The starting design was an 80-residue helical minibinder set against a DUF3168 domain-containing protein. All complex structures described here were predicted, and effects on binding were inferred from computed assessments of their interfaces rather than measured.

Target sequence: MTRVLADILPAVRGWLDANMAGVLVRDNVPAKWTPAQGSLLTVADDSGPAHWPVKSQHMLRLTAYAAGRDDAVRIATVAAGKLAESNPRPPGVANIKGGDMGGVLDGRDKATGAMFASVLLTAQARTVEV

Starting binder sequence: SIKNELRDILSKLHDDMTEEVKKYDLSAKYRKKVIKLQEKLYDIALDVDTYNSKKIMDEKLEEHKSILDDIRDVLEEAAQ

Predicted complex (target, then binder):
């Protein structure tokens, strides 16, 4: 048996997909996606200092892409707020530290021409044996 | 929500205990004992969604504290 860090992205992405109506939720910006197709929310796990061997800590980066800045910020902040207040938590997530939520970083994504907004949120899970 | 407040309390207690455990240079035997107890602590946190009364939440918080005491006992034994 090998102990490994949890992979919480599938559960968090699924939760956001179910709770962010009208927004495409992905791990990455899809090929050839543009803001004309609608709004996009990406979820990334930037990792974090774990309390190995039991705790898995995850800096989740939620990035919204939209045609306008105000929509991108709204989507990112709503996603972060909903996730921070989630009850129940996404499966396998023990806690989400809403008090440690980062501020909004916004800008323009050169590759797609979309405006983006990003929020960081810390989640905690237990390591697993495989 | 009250469940999220409990999750925050349990997370802090677990983090504090993890920092305490780091102060010990544990043999493989004692390290395995501590890891199993720490897993029980985190399982309580993962199950918070099922705690549907304040009485149950209080009982689970006391169970968590009892497991913390068990960890402290293992650490003291290991240090002898």
């Amino acid at each position: 048996m090998t102990r490994v860090l949890a992979d919480i992205l599938p559960a968090v992405r699924g939760w956001l997909d179910a709770n962010m109506a009208g927004v495409l939720v992905r791990d990455n910006v899809p090929a050839k996606w543009t803001p004309a197709q609608g709004s996009l929310l990406t979820v990334a796990d930037d990792s974090g200092p774990a309390h190995w061997p039991v705790k898995s800590q995850h800096m989740l980066r939620l990035t919204a892409y939209a045609a306008g800045r105000d929509d991108a910020v709204r989507i990112a902040t709503v996603a972060a707020g909903k996730l921070a207040e989630s009850n129940p938590r996404p499966p396998g997530v023990a806690n989400i530290k809403g008090g440690d939520m980062g501020g909004v970083l916004d800008g323009r994504d050169k590759a797609t021409g979309a405006m983006f907004a990003s929020v960081l949120l810390t989640a905690q899970a237990r390591t697993v044996e495989v | 929500s009250i469940k999220n407040e409990l999750r925050d309390i349990l997370s802090k207690l677990h983090d504090d205990m993890t920092e305490e455990v780091k102060k010990y240079d544990l043999s493989a035997k004692y390290r395995k004992k501590v890891i199993k107890l720490q897993e029980k602590l985190y399982d309580i946190a993962l199950d918070v969604d099922t705690y549907n009364s304040k009485k149950i939440m209080d009982e689970k918080l006391e169970e968590h504290k009892s497991i913390l005491d068990d960890i402290r006992d293992v650490l003291e034994e290991a240090a002898q």

The binder laid two helices across strands and loops of the target. Along helix 1, Lys3, Asn4, Arg7 and Asp8 met a polar patch formed by target Ser86, Asn87, Arg89 and Asn95. Further on, binder Ser11 hydrogen-bonded to target Gln124, Asp15 paired with target Lys55, and Thr18 rested against target His51.

On helix 2, Ile35 and Gln38 lay against the target loop at Pro53 and Val54. Binder Glu39 and Asp43 formed salt bridges with target Arg3 and Arg126, respectively, while Tyr42 and Leu46 covered the surface around target Ala94, and Asp49 reached target Pro88.

## Trial 1: D43N/A45S

The double mutation D43N/A45S was predicted to weaken binding. Binder Asp43 had formed a salt bridge with target Arg126, whereas Ala45 only grazed target Ala94. The variant could not be placed reliably on the target. Loss of the charge pair is a plausible cause, although the two mutations were not separated. The starting sequence remained the working design.

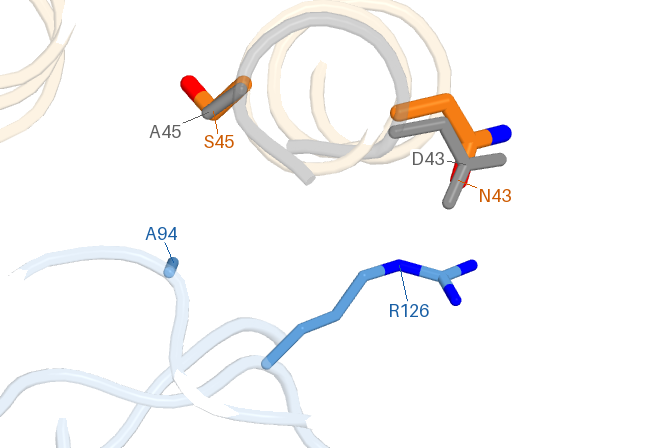
D43N/A45S near target Ala94 and Arg126, with old side chains in gray, new ones in orange and target residues in blue. In every panel, a dashed line is a polar contact in that particular model; the discussion ignores those that don't recur across predictions.

## Trial 2: Q38N

Q38N left predicted binding essentially unchanged and was not kept. Binder Gln38 had rested against target Val54. With asparagine, one methylene shorter, the binder was modelled in a different pose, in which residue 38 only brushed target Ser86 and Asn87. The similar outcome therefore does not show that the two amides were interchangeable beside Val54.

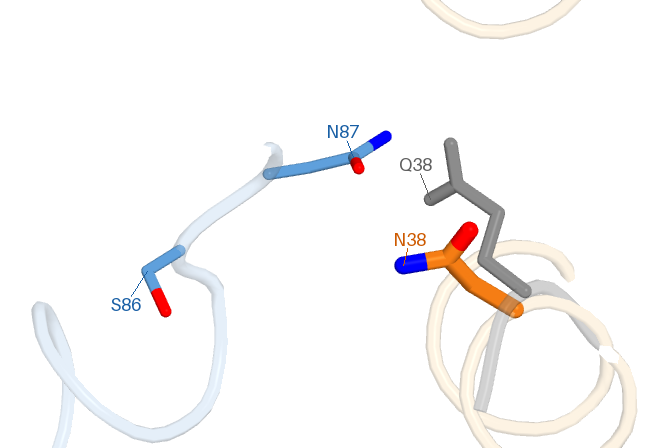
Q38N near target Ser86 and Asn87, with the old binder superimposed on the new pose.

## Trial 3: Q38K/Y42M

Weaker binding was predicted for Q38K/Y42M, and the working design stayed as it was. Binder Gln38 had contacted target Val54, and the Tyr42 ring had lain across target Lys55, Ala94, Ala125 and Arg126. No dependable model of the new complex emerged. A lysine may be poorly suited to a nonpolar spot on an already basic surface, but this trial alone could not assign the loss to either mutation.

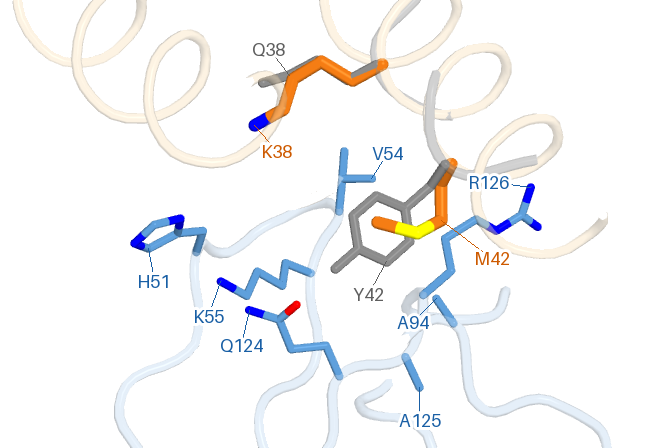
Q38K/Y42M overlaid on the earlier pose, among target residues including Val54, Lys55, Ala94 and Arg126.

## Trial 4: E39L

E39L was predicted to strengthen binding greatly, and the variant became the working design. Binder Glu39 had formed a salt bridge with target Arg3 but also sat near the like charge of target Glu129. Leucine instead nestled against target Arg3, Val54 and Arg126. On helix 1, Asp15 gained a hydrogen bond to target Gln124 while losing its packing against His51, and Thr18 came into contact with target Lys55.

Arginine side chains have aliphatic stems, which together with a valine can form a nonpolar surface. Covering that surface and removing the repulsion probably outweighed the lost salt bridge.

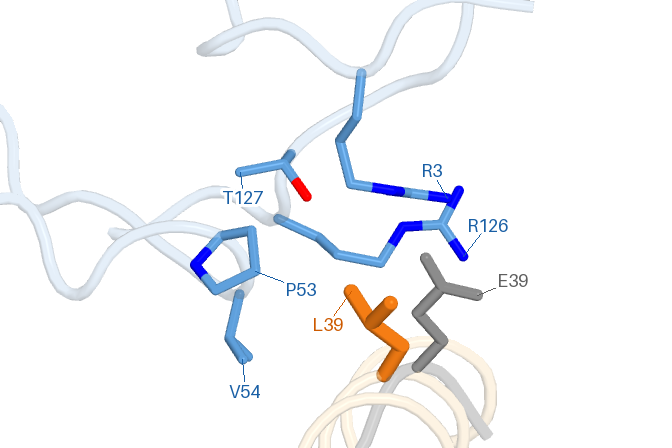
E39L among target Arg3, Pro53, Val54, Arg126 and Thr127.

## Trial 5: R7F

With R7F, predicted binding weakened sharply. Binder Arg7 had hydrogen-bonded to target Asn87 and lain along Arg89 and Asn95, despite sharing a positive charge with Arg89. The phenylalanine variant had no well-defined bound position. Its ring removed the like charge but could not supply the hydrogen bond, which suggests that arginine's polar contact was worth more than the repulsion cost.

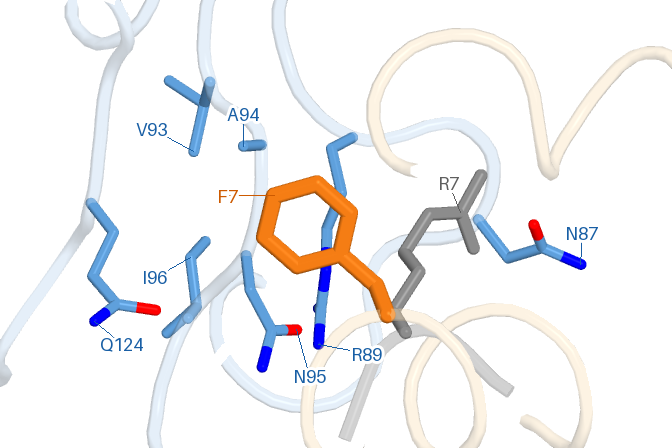
R7F overlaid on the earlier pose, near target residues including Asn87, Arg89 and Asn95.

## Trial 6: S1D/L39I

The pair S1D/L39I was predicted to weaken binding and was set aside. At the binder's N terminus, Ser1 had scarcely reached target Asn87, whereas Asp1 lay against it and formed a hydrogen bond. Binder Ile39 kept leucine's contacts with target Arg3 and Val54 but lost the one with Arg126. Isoleucine branches closer to the backbone and may fill this site less well, although an effect of Asp1 cannot be excluded.

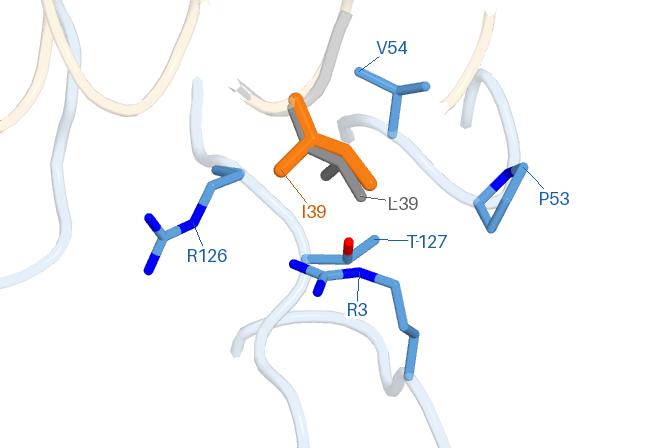
L39I with target Arg3, Pro53, Val54, Arg126 and Thr127.

## Trial 7: N4W

N4W produced a large drop in predicted binding. In the working design, binder Asn4 hydrogen-bonded to the backbone of target Glu85 and Ser86, where a helix gives way to a loop. With tryptophan, the binder's placement became uncertain. A small amide suits a close approach to exposed backbone, and the bulky indole probably could not reproduce that geometry.

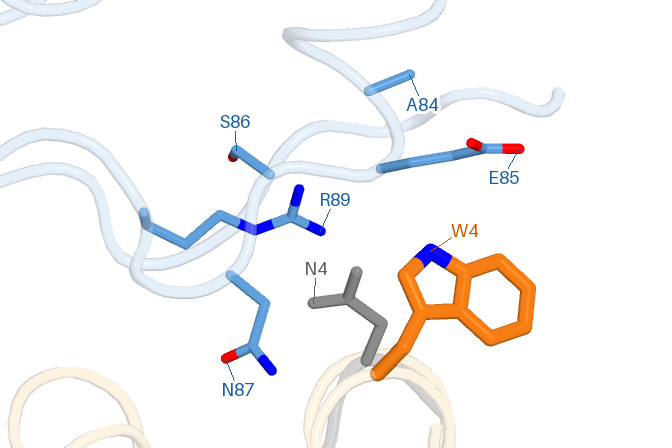
N4W beside target Ala84, Glu85, Ser86, Asn87 and Arg89.

## Trial 8: A45K

Binding was predicted to be much weaker after A45K. Binder Ala45 had made only glancing contact with target Ala94, so lost contacts do not explain the result, and the variant yielded no trustworthy complex to inspect. The position may have too little room for a long side chain, or the basic target surface may disfavor an added positive charge.

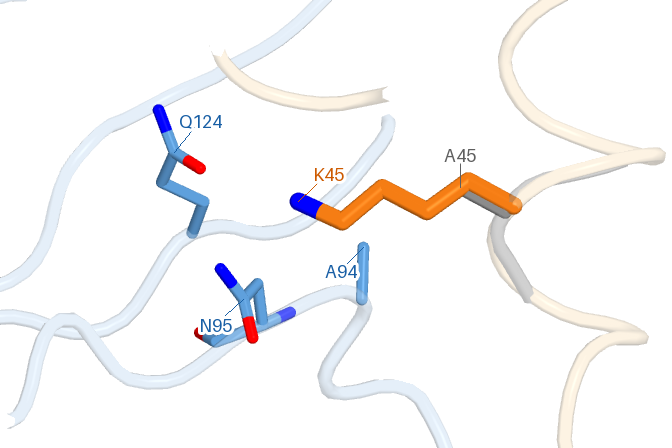
A45K superimposed on the earlier pose, near target Ala94, Asn95 and Gln124.

## Trial 9: L39D

L39D was predicted to weaken binding, so leucine was retained. Binder Asp39 formed a salt bridge with target Arg3 and a backbone hydrogen bond with Arg126, but it gave up leucine's packing and lay near target Glu129. Elsewhere, binder Asp15 exchanged its hydrogen bond to target Gln124 for contact with His51, and binder Thr18 and Leu46 lost their packing against target Lys55 and Arg126, respectively. Both acids tried at position 39 thus fared worse than leucine, consistent with a site that favors nonpolar packing over charge pairing.

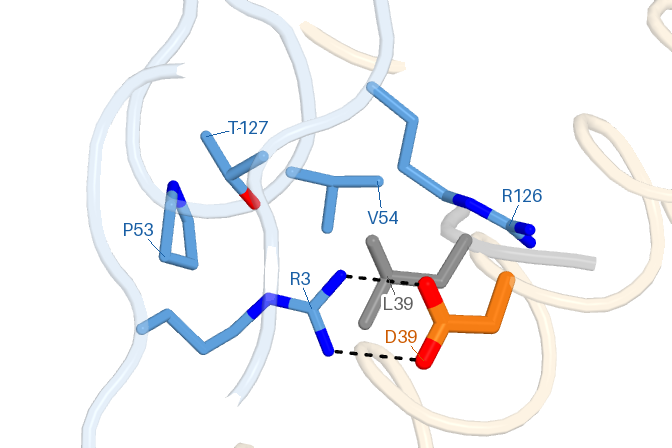
L39D among target Arg3, Pro53, Val54, Arg126 and Thr127.

## Trial 10: R7M

R7M weakened predicted binding severely. Methionine is long and flexible, but it lacks the guanidinium group of binder Arg7, which had hydrogen-bonded to target Asn87 beside Arg89 and Asn95. The variant did not settle into a credible binding mode. Since an aromatic and a flexible nonpolar replacement both fared badly, the polar end of arginine probably mattered more than bulk alone.

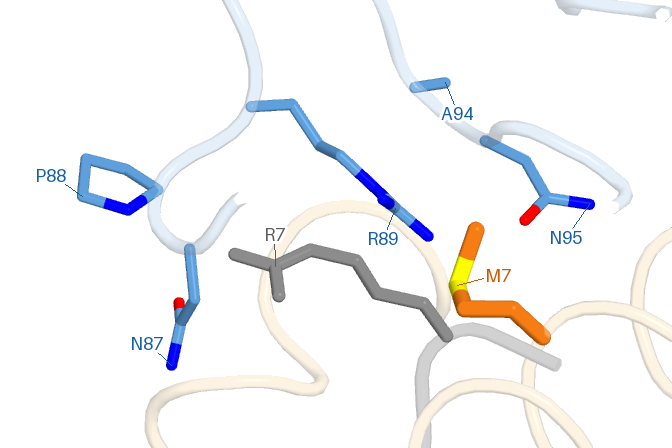
R7M near target Asn87, Pro88, Arg89, Ala94 and Asn95.

## Trial 11: L46E

The prediction for L46E was weaker binding. Binder Leu46 had rested on target Gly92, Ala94 and Arg126. Glutamate still touched Ala94 and Arg126 and added a salt bridge to the latter, but no longer reached Gly92. The new charge pair apparently did not repay the cost of putting a carboxylate over a largely nonpolar patch, perhaps because binder Asp43 already gave Arg126 a partner.

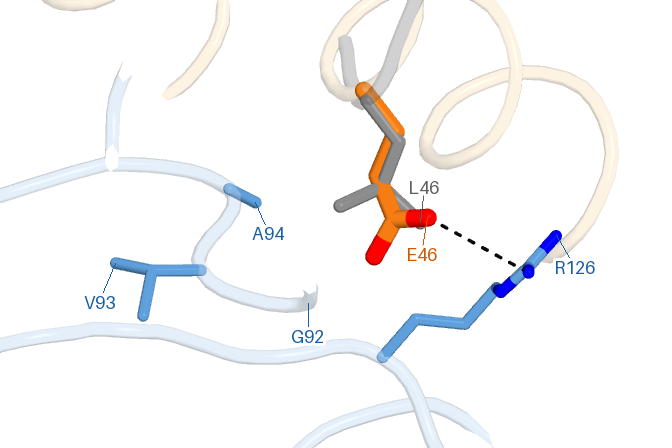
L46E against target Gly92, Val93, Ala94 and Arg126.

## Trial 12: L46G

L46G was predicted to weaken binding greatly. Glycine removed the binder side chain that had covered target Gly92, Ala94 and Arg126, and the complex could no longer be modelled with confidence. The loss exceeded that with glutamate, which had preserved some packing. Side-chain volume therefore seemed important here, though glycine may also have destabilized helix 2.

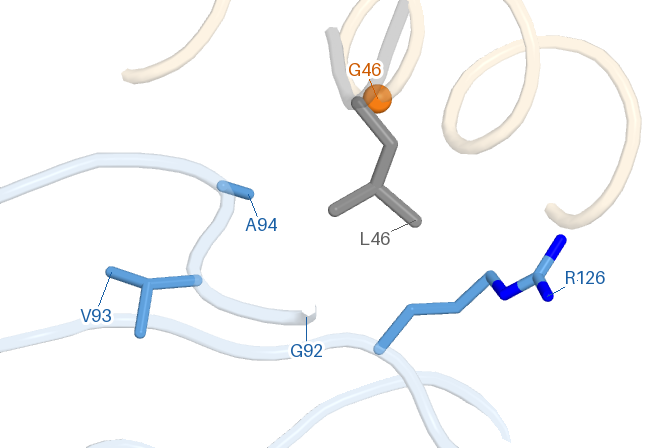
L46G overlaid on the earlier pose, with target Gly92, Val93, Ala94 and Arg126.

## Trial 13: L13E/Q38L

Stronger binding was predicted for L13E/Q38L, and both mutations joined E39L in the working design. Binder residue 13 made no persistent target contact as either leucine or glutamate. Binder Leu38 lay against target Val54, as glutamine had, and binder His14 gained a hydrogen bond to target Lys55. A better nonpolar match to Val54 is a reasonable explanation, but neither mutation was tested alone, and Glu13 could have acted indirectly through helix 1.

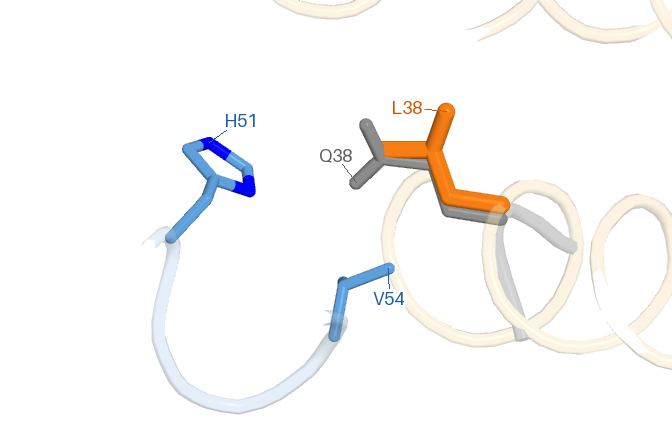
Q38L beside target His51 and Val54.

## Trial 14: D43L

D43L caused a steep fall in predicted binding. It removed the carboxylate through which binder Asp43 paired with target Arg126, and no reliable bound arrangement was found. Together with the asparagine-containing variant in trial 1, this suggested a need for negative charge at position 43, even though leucines at binder positions 39 and 46 suited the same arginine.

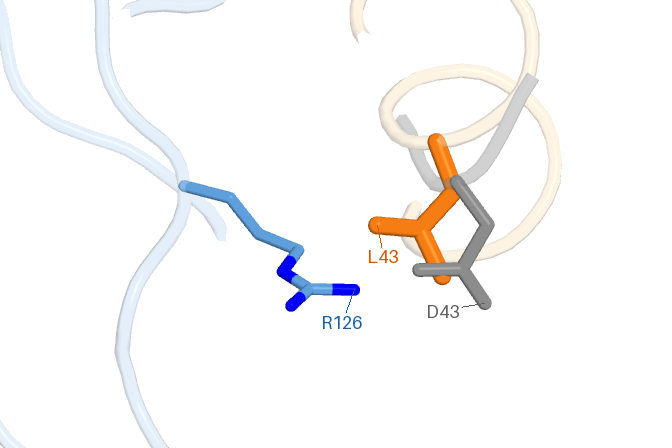
D43L superimposed on the earlier pose, next to target Arg126.

## Trial 15: H14Y

H14Y was predicted to make binding far weaker. Binder His14 had both leaned on target Lys55 and hydrogen-bonded to it, whereas the tyrosine variant's position on the target was unresolved. Tyrosine can also form hydrogen bonds, but its hydroxyl lies farther from the backbone on a larger ring, which may not have fitted beside Lys55.

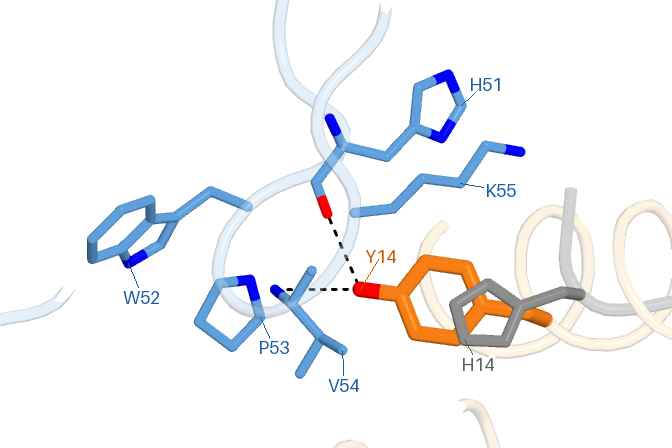
H14Y alongside the target segment from His51 to Lys55.

## Trial 16: K3M/I35G

Predicted binding weakened greatly with K3M/I35G. Binder Lys3 had lain against target Asn87, and Ile35 had covered target Pro53 and Val54 at the other end of the interface. The variant could not be positioned with any certainty. Glycine would strip away that nonpolar cover and might loosen helix 2, but its share of the loss could not be separated from that of Met3.

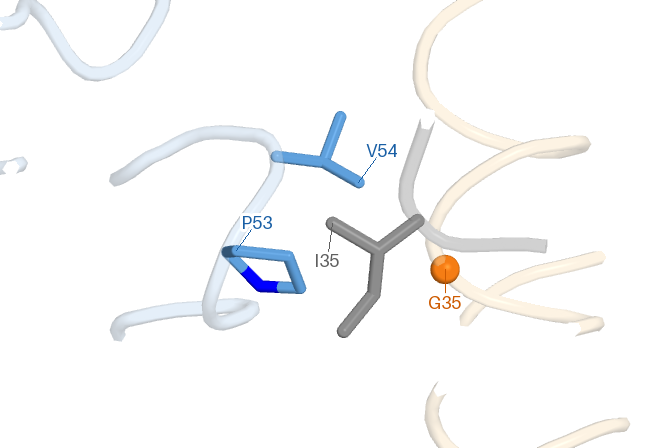
I35G beside target Pro53 and Val54.

## Trial 17: Y42M

Y42M was predicted to strengthen binding by a wide margin and was carried forward. Binder Tyr42 had spanned target Lys55, Ala94, Ala125 and Arg126. Methionine kept only the contacts with Lys55 and Arg126, while neighboring binder Asp43 gained packing against Arg126. The slimmer, flexible side chain may have let helix 2 seat more closely.

The same mutation had been part of the unfavorable pair in trial 3. That contrast casts suspicion on Q38K, although the rest of the binder had also changed in the interval.

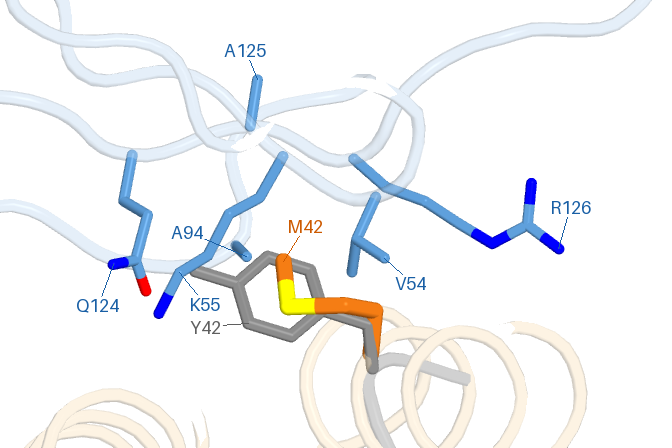
Y42M among target Val54, Lys55, Ala94, Gln124, Ala125 and Arg126.

## Final design and target preferences

The best design of the series carried L13E/Q38L/E39L/Y42M. Its interface was modelled with confidence, and it was predicted to bind much more strongly than the starting design.

Final binder sequence: SIKNELRDILSKEHDDMTEEVKKYDLSAKYRKKVIKLLLKLMDIALDVDTYNSKKIMDEKLEEHKSILDDIRDVLEEAAQ

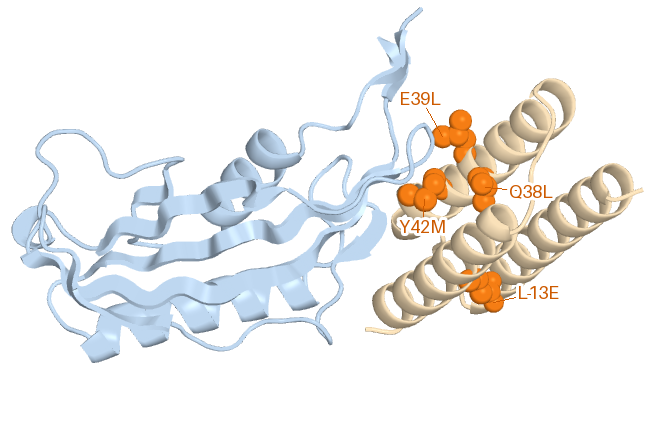
The final complex, with the target in pale blue, the binder in pale orange and side chains that differ from the start as orange spheres.

On helix 2, the predictions favored an aliphatic face over target Pro53, Val54, Gly92, Ala94 and the adjacent long basic side chains. The clearest single gains came from leucine at binder position 39 and methionine at 42, and leucine was preferred at 46. Support for Ile35 and Leu38 came only from paired mutations. Beside this face, the models favored Asp43 as the charge partner of target Arg126, and small alanine over lysine at 45.

On helix 1, they favored polar side chains of the appropriate reach: Asn4 for the target backbone at Glu85 and Ser86, Arg7 for target Asn87, and His14 for target Lys55. Binder Asp8, Ser11, Asp15 and Thr18 extended this network but were not varied. The predictions argued against larger rings at binder positions 4 and 14, nonpolar replacements at 7 and 43, glycine at 46, and acids at 39 or 46, even where those acids formed a salt bridge.